User: The target is a type II toxin-antitoxin system RelE/ParE family toxin from Vibrio.

Target sequence: MGAEIVYTNTFVNNIDERIHHLSQWNESTDAIIERLDSLIARFEGVVSEHAFSCQLCNELSQLGIYTVRQYTYDDFRILYEVDEDTNTVYALLLLGTKQNIQKALVDYCLLNR

Starting minibinder: SDYVPAKVVPLVIAFNQLVKRAKVDPEEAKRRFAKRLRKRLKKGKMSKELFDKLMEAVEKGDPEAIQEILENA

Predicted complex (target, then binder):
């Protein structure tokens, strides 16, 4: 039985931020959305059956946080956690692979984003 | 309400783009939104019931109805 996957409101806001950022470069909005659709479909395909197969988030593990994993595809990173008791994957943040994770985490912790 | 179900995320993306595009070209915004919903329905990635509700709200030009539908999906 595959894991349930849910997304934080911050993750959804990160999608809009990524579309805005990438659209400044010469990629059409439609193409960016297709990339994001592919990312989400692949992420869900992997973590629904193999929630622990992805590596820990390196930056957070260096801070002693071992509950956050990352999925990387097509220059995106999805940070997620697994609740084993409910068999639920919580997709927390969407970042670009070169995006500063410390800033993104501060914004997430303030909960006003 | 604190989390968005996986099946709803692509629809929220589409809705946010509808709102943004409608400030410039409302009819094009509606066409693009509808095209994206039809594609998802054809691929079996959304229910007919949800599709029909969203299309009715689009035809009425009622973005608040769309938002409410997505929040309750």
């Amino acid at each position: 039985m595959g894991a349930e996957i849910v997304y934080t409101n911050t993750f959804v806001n990160n999608i809009d931020e990524r579309i805005h950022h990438l659209s400044q470069w010469n990629e059409s909005t439609d193409a960016i959305i297709e990339r994001l659709d592919s990312l989400i479909a692949r992420f869900e395909g992997v973590v629904s059956e193999h929630a622990f197969s992805c590596q820990l988030c390196n930056e957070l593990s260096q801070l002693g946080i071992y509950t956050v994993r990352q999925y990387t595809y097509d220059d995106f990173r999805i940070l997620y956690e697994v609740d084993e008791d409910t068999n639920t994957v919580y997709a927390l943040l969407l970042l670009g692979t070169k995006q500063n994770i410390q800033k993104a985490l501060v914004d997430y912790c303030l909960l006003n984003r | 309400s604190d989390y968005v179900p996986a099946k709803v995320v692509p629809l929220v993306i589409a809705f946010n783009q509808l709102v943004k595009r409608a400030k410039v070209d409302p009819e094009e915004a509606k066409r693009r939104f509808a095209k994206r919903l039809r594609k998802r329905l054809k691929k079996g990635k959304m229910s007919k019931e949800l599709f029909d509700k969203l299309m009715e709200a689009v035809e009425k030009g009622d973005p608040e109805a769309i938002q409410e539908i997505l929040e309750n999906a």

Every structure and binding effect discussed here is predicted by computation rather than measured.

In the first round, if we mutate the binder's arginine 36 to proline, replacing a salt bridge to target Asp37, do we lose affinity?

Reply: Yes, predicted affinity falls sharply, and no reliable bound arrangement emerges. Proline removes the charge and probably disrupts the second helix.

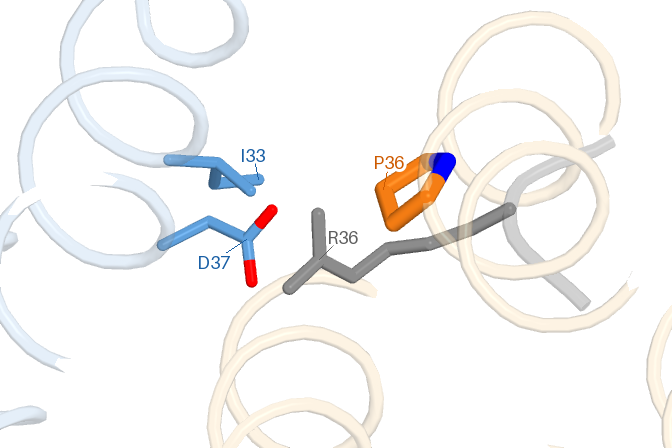
Arginine 36 to proline near target Ile33 and Asp37, with the old side chain gray, the new orange and target residues blue. Here and below, any dashes link polar atoms that lie close in one sampled model; the text counts only contacts that most of the models share.

User: Binder Gln17 rests on target Ile33. Where does glutamine 17 to tyrosine stand against the running best?

Reply: Far behind in predicted binding, with no dependable placement on the target. The ring may be too bulky here.

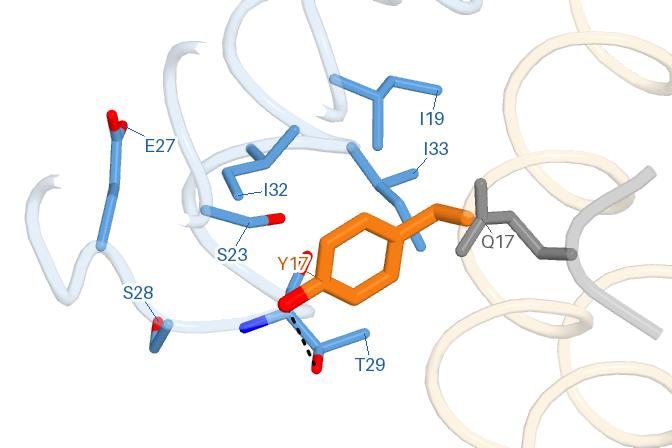
Glutamine 17 to tyrosine near target Ile19, Thr29 and Ile33.

User: Binder Arg21 forms a salt bridge with target Asp30. Is binding preserved with arginine 21 to glutamate?

Reply: Preserved and greatly improved, the prediction says, making this the running best. Glu21 only grazes target Thr29. Binder Arg40 gains a salt bridge to target Asp37, while binder Ile13 leaves target Ile33. Perhaps thinning the crowded positive charges lets the other arginines settle better.

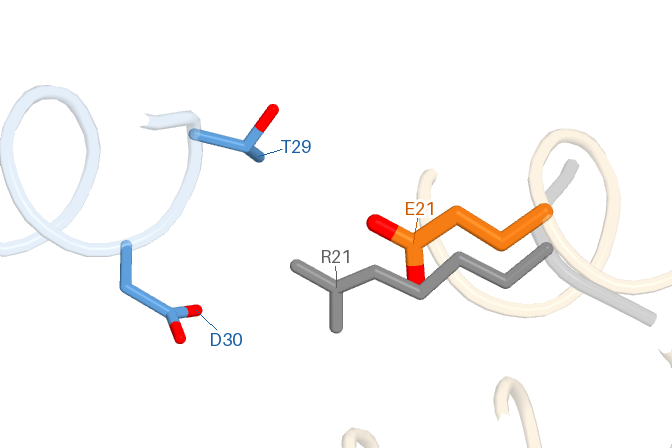
Arginine 21 to glutamate near target Thr29 and Asp30.

User: Binder Arg36 now pairs with target Asp30 and lies against Ile33. Is binding gained or reduced with arginine 36 to tryptophan?

Reply: Greatly reduced in the model, which cannot place the binder with confidence. Like proline, tryptophan cannot form a salt bridge, suggesting that charge matters here.

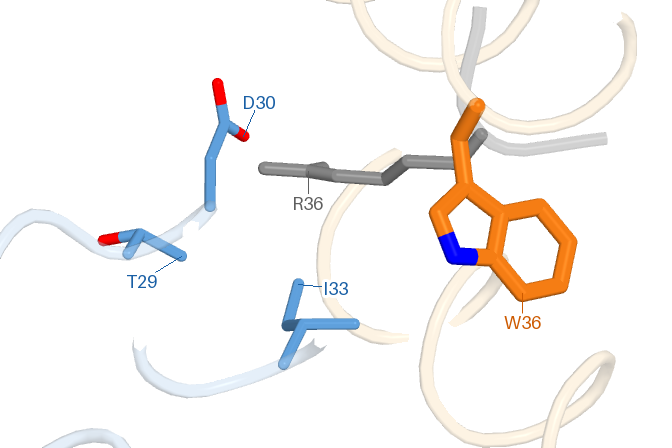
Arginine 36 to tryptophan near target Asp30 and Ile33.

User: Binder Val4 makes a backbone hydrogen bond with target Tyr7 and touches Val12. Would valine 4 to phenylalanine hurt the grip?

Reply: Yes, it is expected to weaken binding. Phe4 keeps those contacts and adds target Thr8 and Asn9, while binder Lys45 pairs with target Asp37. Despite touching more, the ring may fit less comfortably.

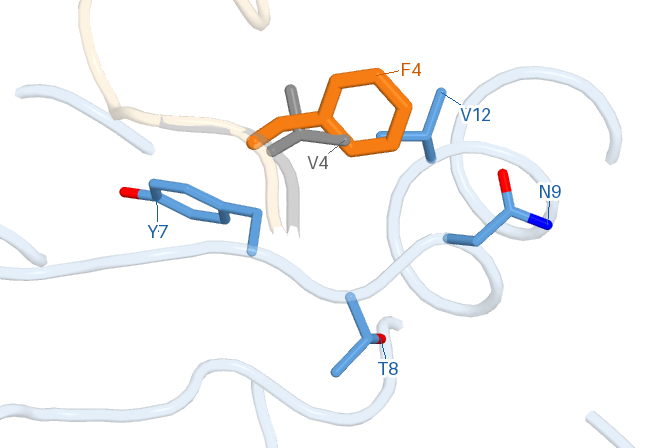
Valine 4 to phenylalanine near target Tyr7, Thr8, Asn9 and Val12.

User: Binder Asp2 has a backbone hydrogen bond to target Asn9. How does the aspartate 2 to asparagine variant bind?

Reply: About as well as the running best, by prediction, so it is not kept. Asn2 bonds to target Asn9 backbone to backbone, so the charge seems dispensable.

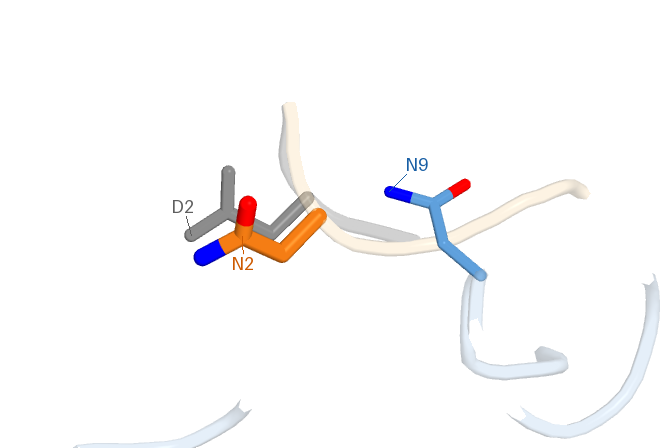
Aspartate 2 to asparagine beside target Asn9.

User: Binder Gln17 now touches target Ile19 and Thr29. If we change glutamine 17 to arginine, do we lose affinity?

Reply: Yes, computed affinity falls. Arg17 keeps target Ile19 but loses Thr29, while binder Ala6 settles against target Ile5. As with tyrosine, a larger residue appears to fit poorly.

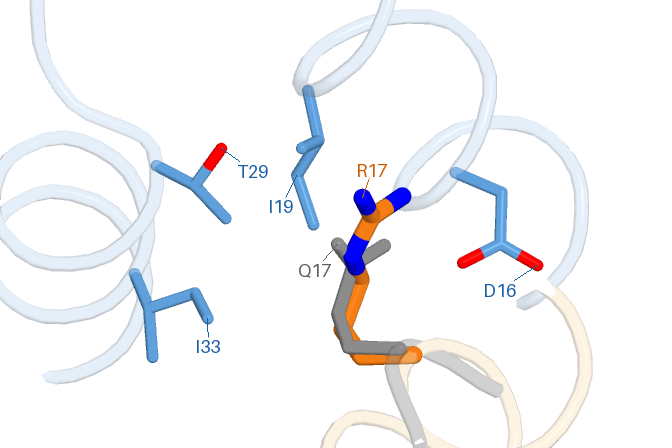
Glutamine 17 to arginine near target Ile19 and Thr29.

User: Binder Asn16 touches and hydrogen-bonds to target Asp16. Where does asparagine 16 to lysine stand?

Reply: Behind the running best in predicted binding. Lys16 lies against target Val12 and Asp16 without the hydrogen bond, although binder Lys20 gains a salt bridge to Asp16. The short amide probably suits this spacing better.

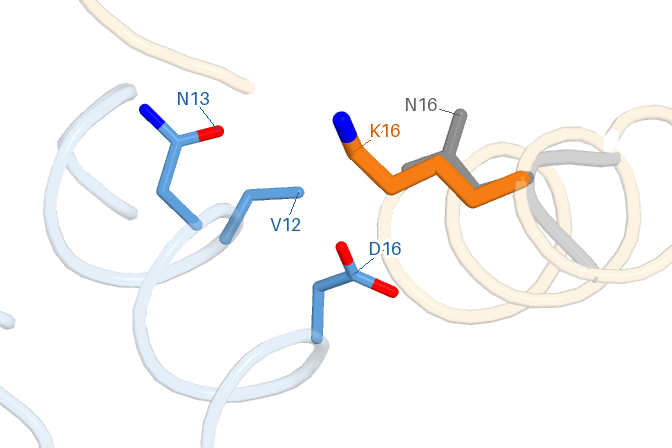
Asparagine 16 to lysine near target Val12 and Asp16.

User: Binder Arg40 pairs with target Asp37. Is binding preserved with arginine 40 to aspartate?

Reply: No, predicted binding is reduced. Asp40 makes no lasting target contact, though binder Ile13 regains target Ile33. Replacing attraction to Asp37 with a like charge is the likely cost.

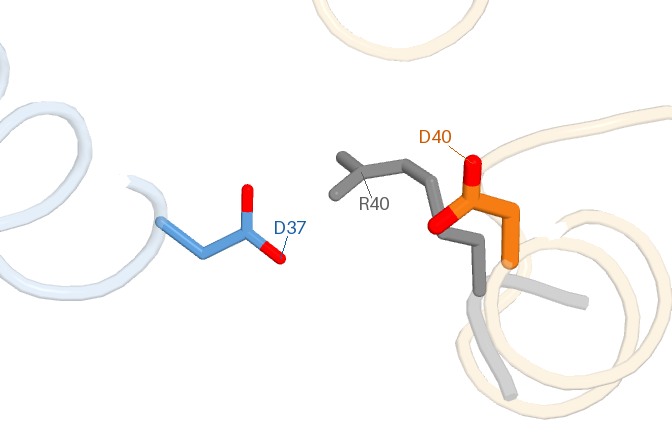
Arginine 40 to aspartate near target Asp37.

User: Binder Val9 sits against target Tyr7. Is binding gained or reduced with valine 9 to leucine?

Reply: Gained, in the model, and this becomes the running best. Leu9 reaches target Ile15 and Ile40 as well as Tyr7, and binder Ala6 touches target Ile5. The longer side chain probably fills this hydrophobic pocket better.

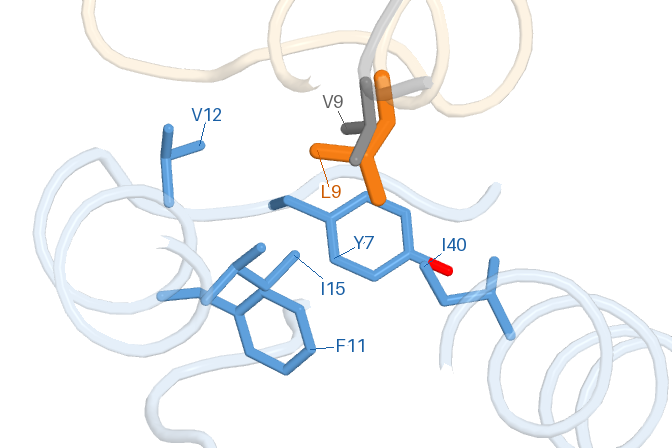
Valine 9 to leucine near target Tyr7, Ile15 and Ile40.

User: Binder Val4 still bonds to target Tyr7's backbone and touches Val12. Would valine 4 to isoleucine hurt the grip?

Reply: No, predicted binding holds steady, and valine stays. Ile4 retains those contacts and leans on target Tyr7 and Asn9, but binder Leu9 loses target Ile15 and binder Arg32 loses target Asp30. Modest extra bulk seems tolerable, unlike phenylalanine's ring.

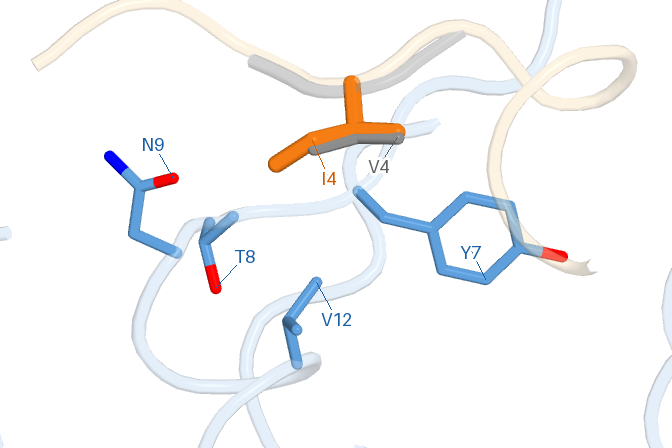
Valine 4 to isoleucine near target Tyr7, Asn9 and Val12.

User: Binder Ile13 rests on target Ile15. How does the isoleucine 13 to asparagine variant bind?

Reply: Far more weakly than the running best, by prediction. Asn13 still touches target Ile15. Binder Gln17 replaces Asn16 in hydrogen-bonding to target Asp16, and binder Lys20 loses its bond to target His20. Burying a polar amide against a greasy surface is probably costly.

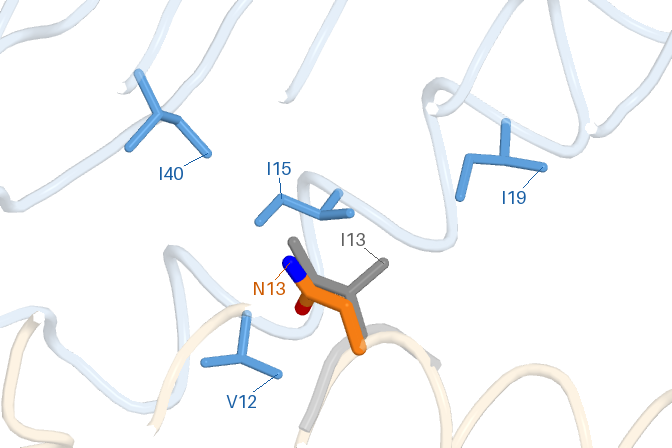
Isoleucine 13 to asparagine near target Val12, Ile15 and Ile19.

User: Binder Gln17 currently touches target Ile19. If we try glutamine 17 to tyrosine on this running best, do we lose affinity?

Reply: Yes, modelled affinity drops steeply. Tyr17 touches target Ile19 and Thr29, but binder Asn16 loses target Asp16 and binder Arg36 slips off target Ile33. The ring may push neighboring contacts apart.

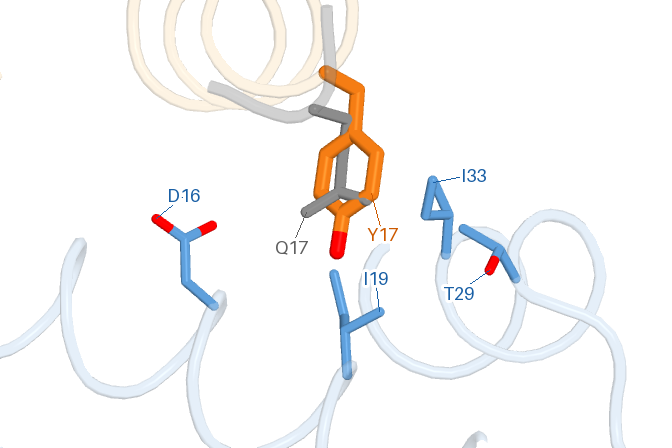
Glutamine 17 to tyrosine near target Asp16, Ile19, Thr29 and Ile33.

User: Binder Pro10 has no stable target contact. Where does proline 10 to methionine stand?

Reply: Ahead in predicted binding, so it becomes the running best. Met10 lies against target Asp37, and binder Lys43 gains a salt bridge to that residue. Longer reach and a more regular first helix could both contribute.

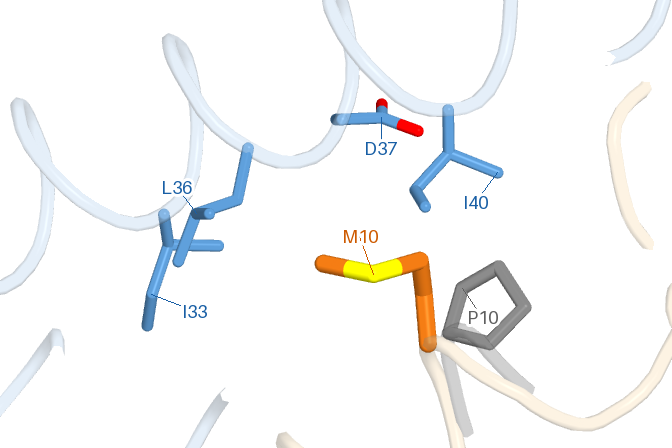
Proline 10 to methionine near target Ile33, Leu36, Asp37 and Ile40.

User: Binder Ala6 makes a backbone hydrogen bond with target Ile5. Is binding preserved with alanine 6 to glutamate?

Reply: No, predicted binding is greatly reduced, with no trustworthy complex. Glutamate may crowd the backbone pairing or be repelled by target Glu44.

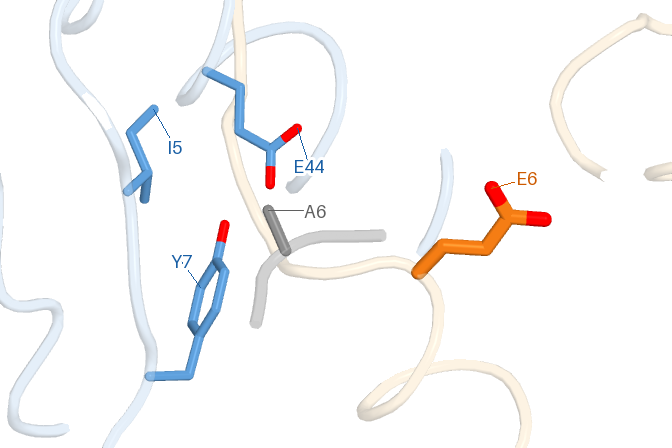
Alanine 6 to glutamate, overlaid on the earlier design's pose, near target Ile5, Tyr7 and Glu44.

User: Binder Arg32 pairs with target Asp30. Is binding gained or reduced with arginine 32 to leucine?

Reply: Neither; the prediction is essentially unchanged, and arginine stays. Leu32 only brushes target Asp30, but binder Lys35 takes over the salt bridge, which may compensate.

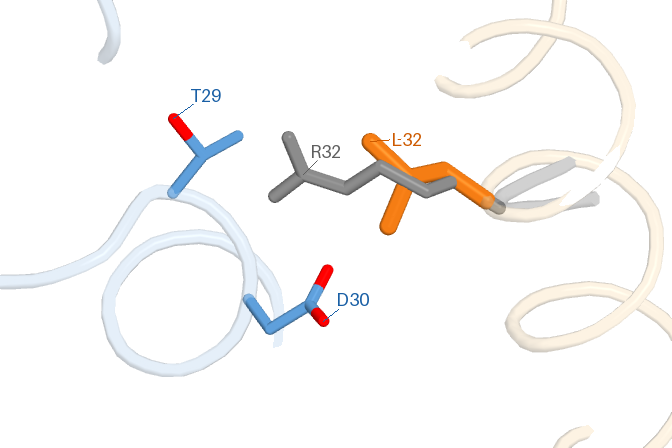
Arginine 32 to leucine near target Thr29 and Asp30.

User: Binder Leu9 nestles among target Tyr7, Ile15 and Ile40. Would leucine 9 to glutamate hurt the grip?

Reply: Yes, it is expected to weaken binding severely, leaving the binder's position uncertain. A pocket that favors leucine over valine is probably hostile to buried charge.

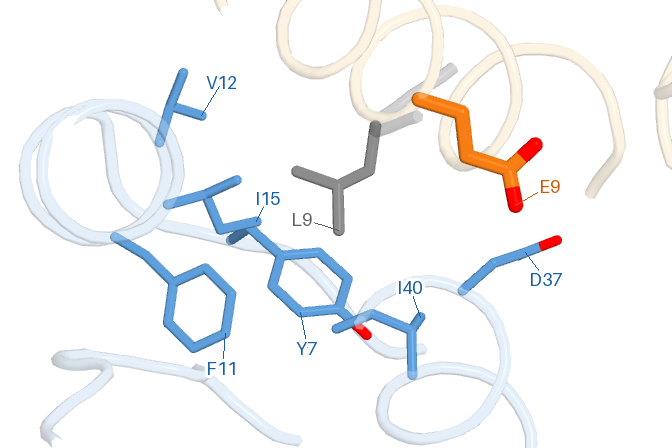
Leucine 9 to glutamate, overlaid on the earlier design's pose, near target Tyr7, Ile15 and Ile40.

User: Binder Glu59, in the third helix, has no regular target contact. How does the glutamate 59 to arginine variant bind?

Reply: Much as the running best does, by prediction, so it is not adopted. Arg59 also stays clear of the target, which likely explains the indifference.

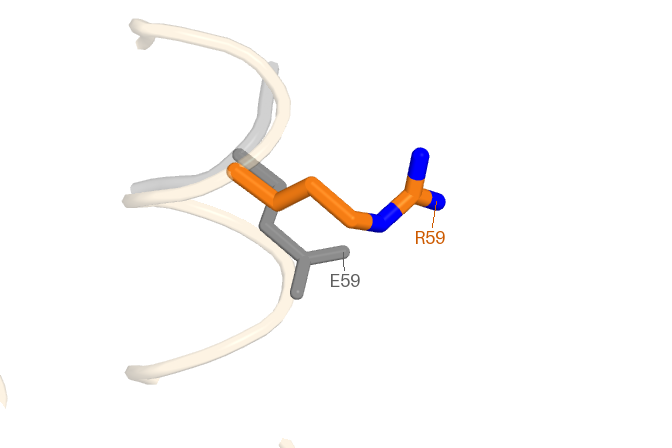
Glutamate 59 to arginine, with no target residue close enough to draw.

User: Binder Lys35 just skims target Asp30. If we mutate lysine 35 to isoleucine, do we lose affinity?

Reply: No, computed affinity is about the same, and lysine stays. Ile35 makes no persistent contact, and binder Lys39 loses its salt bridge to target Glu34. Both lysines' interactions appear peripheral.

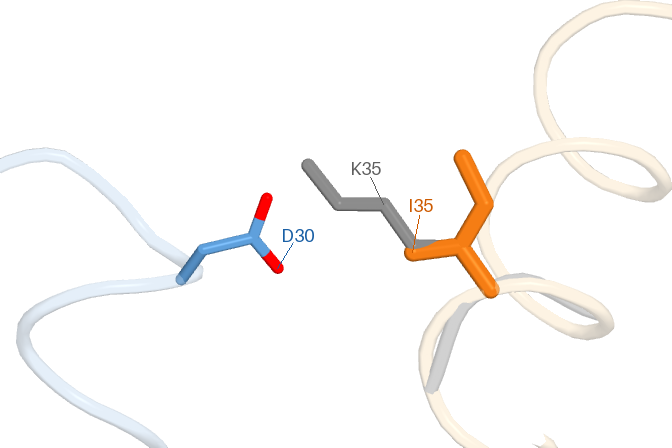
Lysine 35 to isoleucine near target Asp30.

User: Which design is best overall, and what does this target want?

Reply: The best carries arginine 21 to glutamate, valine 9 to leucine and proline 10 to methionine. It has a confidently modelled interface and is predicted to bind far better than the start.

Final sequence: SDYVPAKVLMLVIAFNQLVKEAKVDPEEAKRRFAKRLRKRLKKGKMSKELFDKLMEAVEKGDPEAIQEILENA

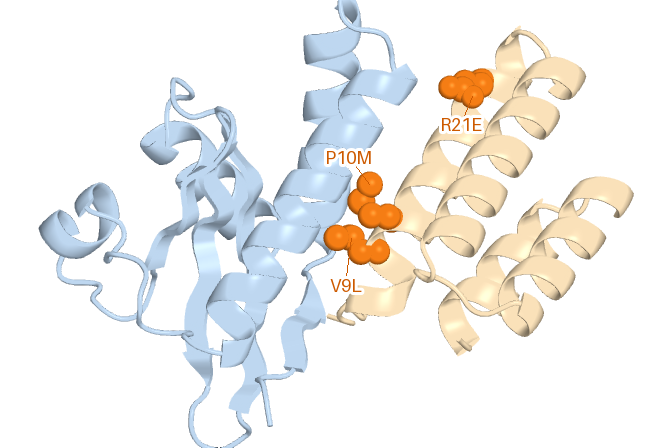
The final complex, with target pale blue, binder pale orange and side chains that differ from the start as orange spheres.

The predictions favor backbone pairing with target Ile5 and Tyr7, through a small residue at binder position 6 and valine or isoleucine at 4. They favor hydrophobic Leu9 and Ile13 on the binder against the target's Tyr7, Ile15 and Ile40 patch, and methionine over proline at 10. Binder Asn16 suits target Asp16, and binder Gln17 suits target Ile19.

The target's acidic Asp30, Glu34 and Asp37 are best met by positive residues from the binder's second helix, especially Arg36 and Arg40, although position 21 prefers glutamate to arginine. Binder positions 2, 32, 35 and 59 tolerate the changes tried. The predictions disfavor glutamate at 6 or 9, asparagine at 13, lysine at 16, bulky residues at 4 or 17, and giving up the arginine at 36 or 40.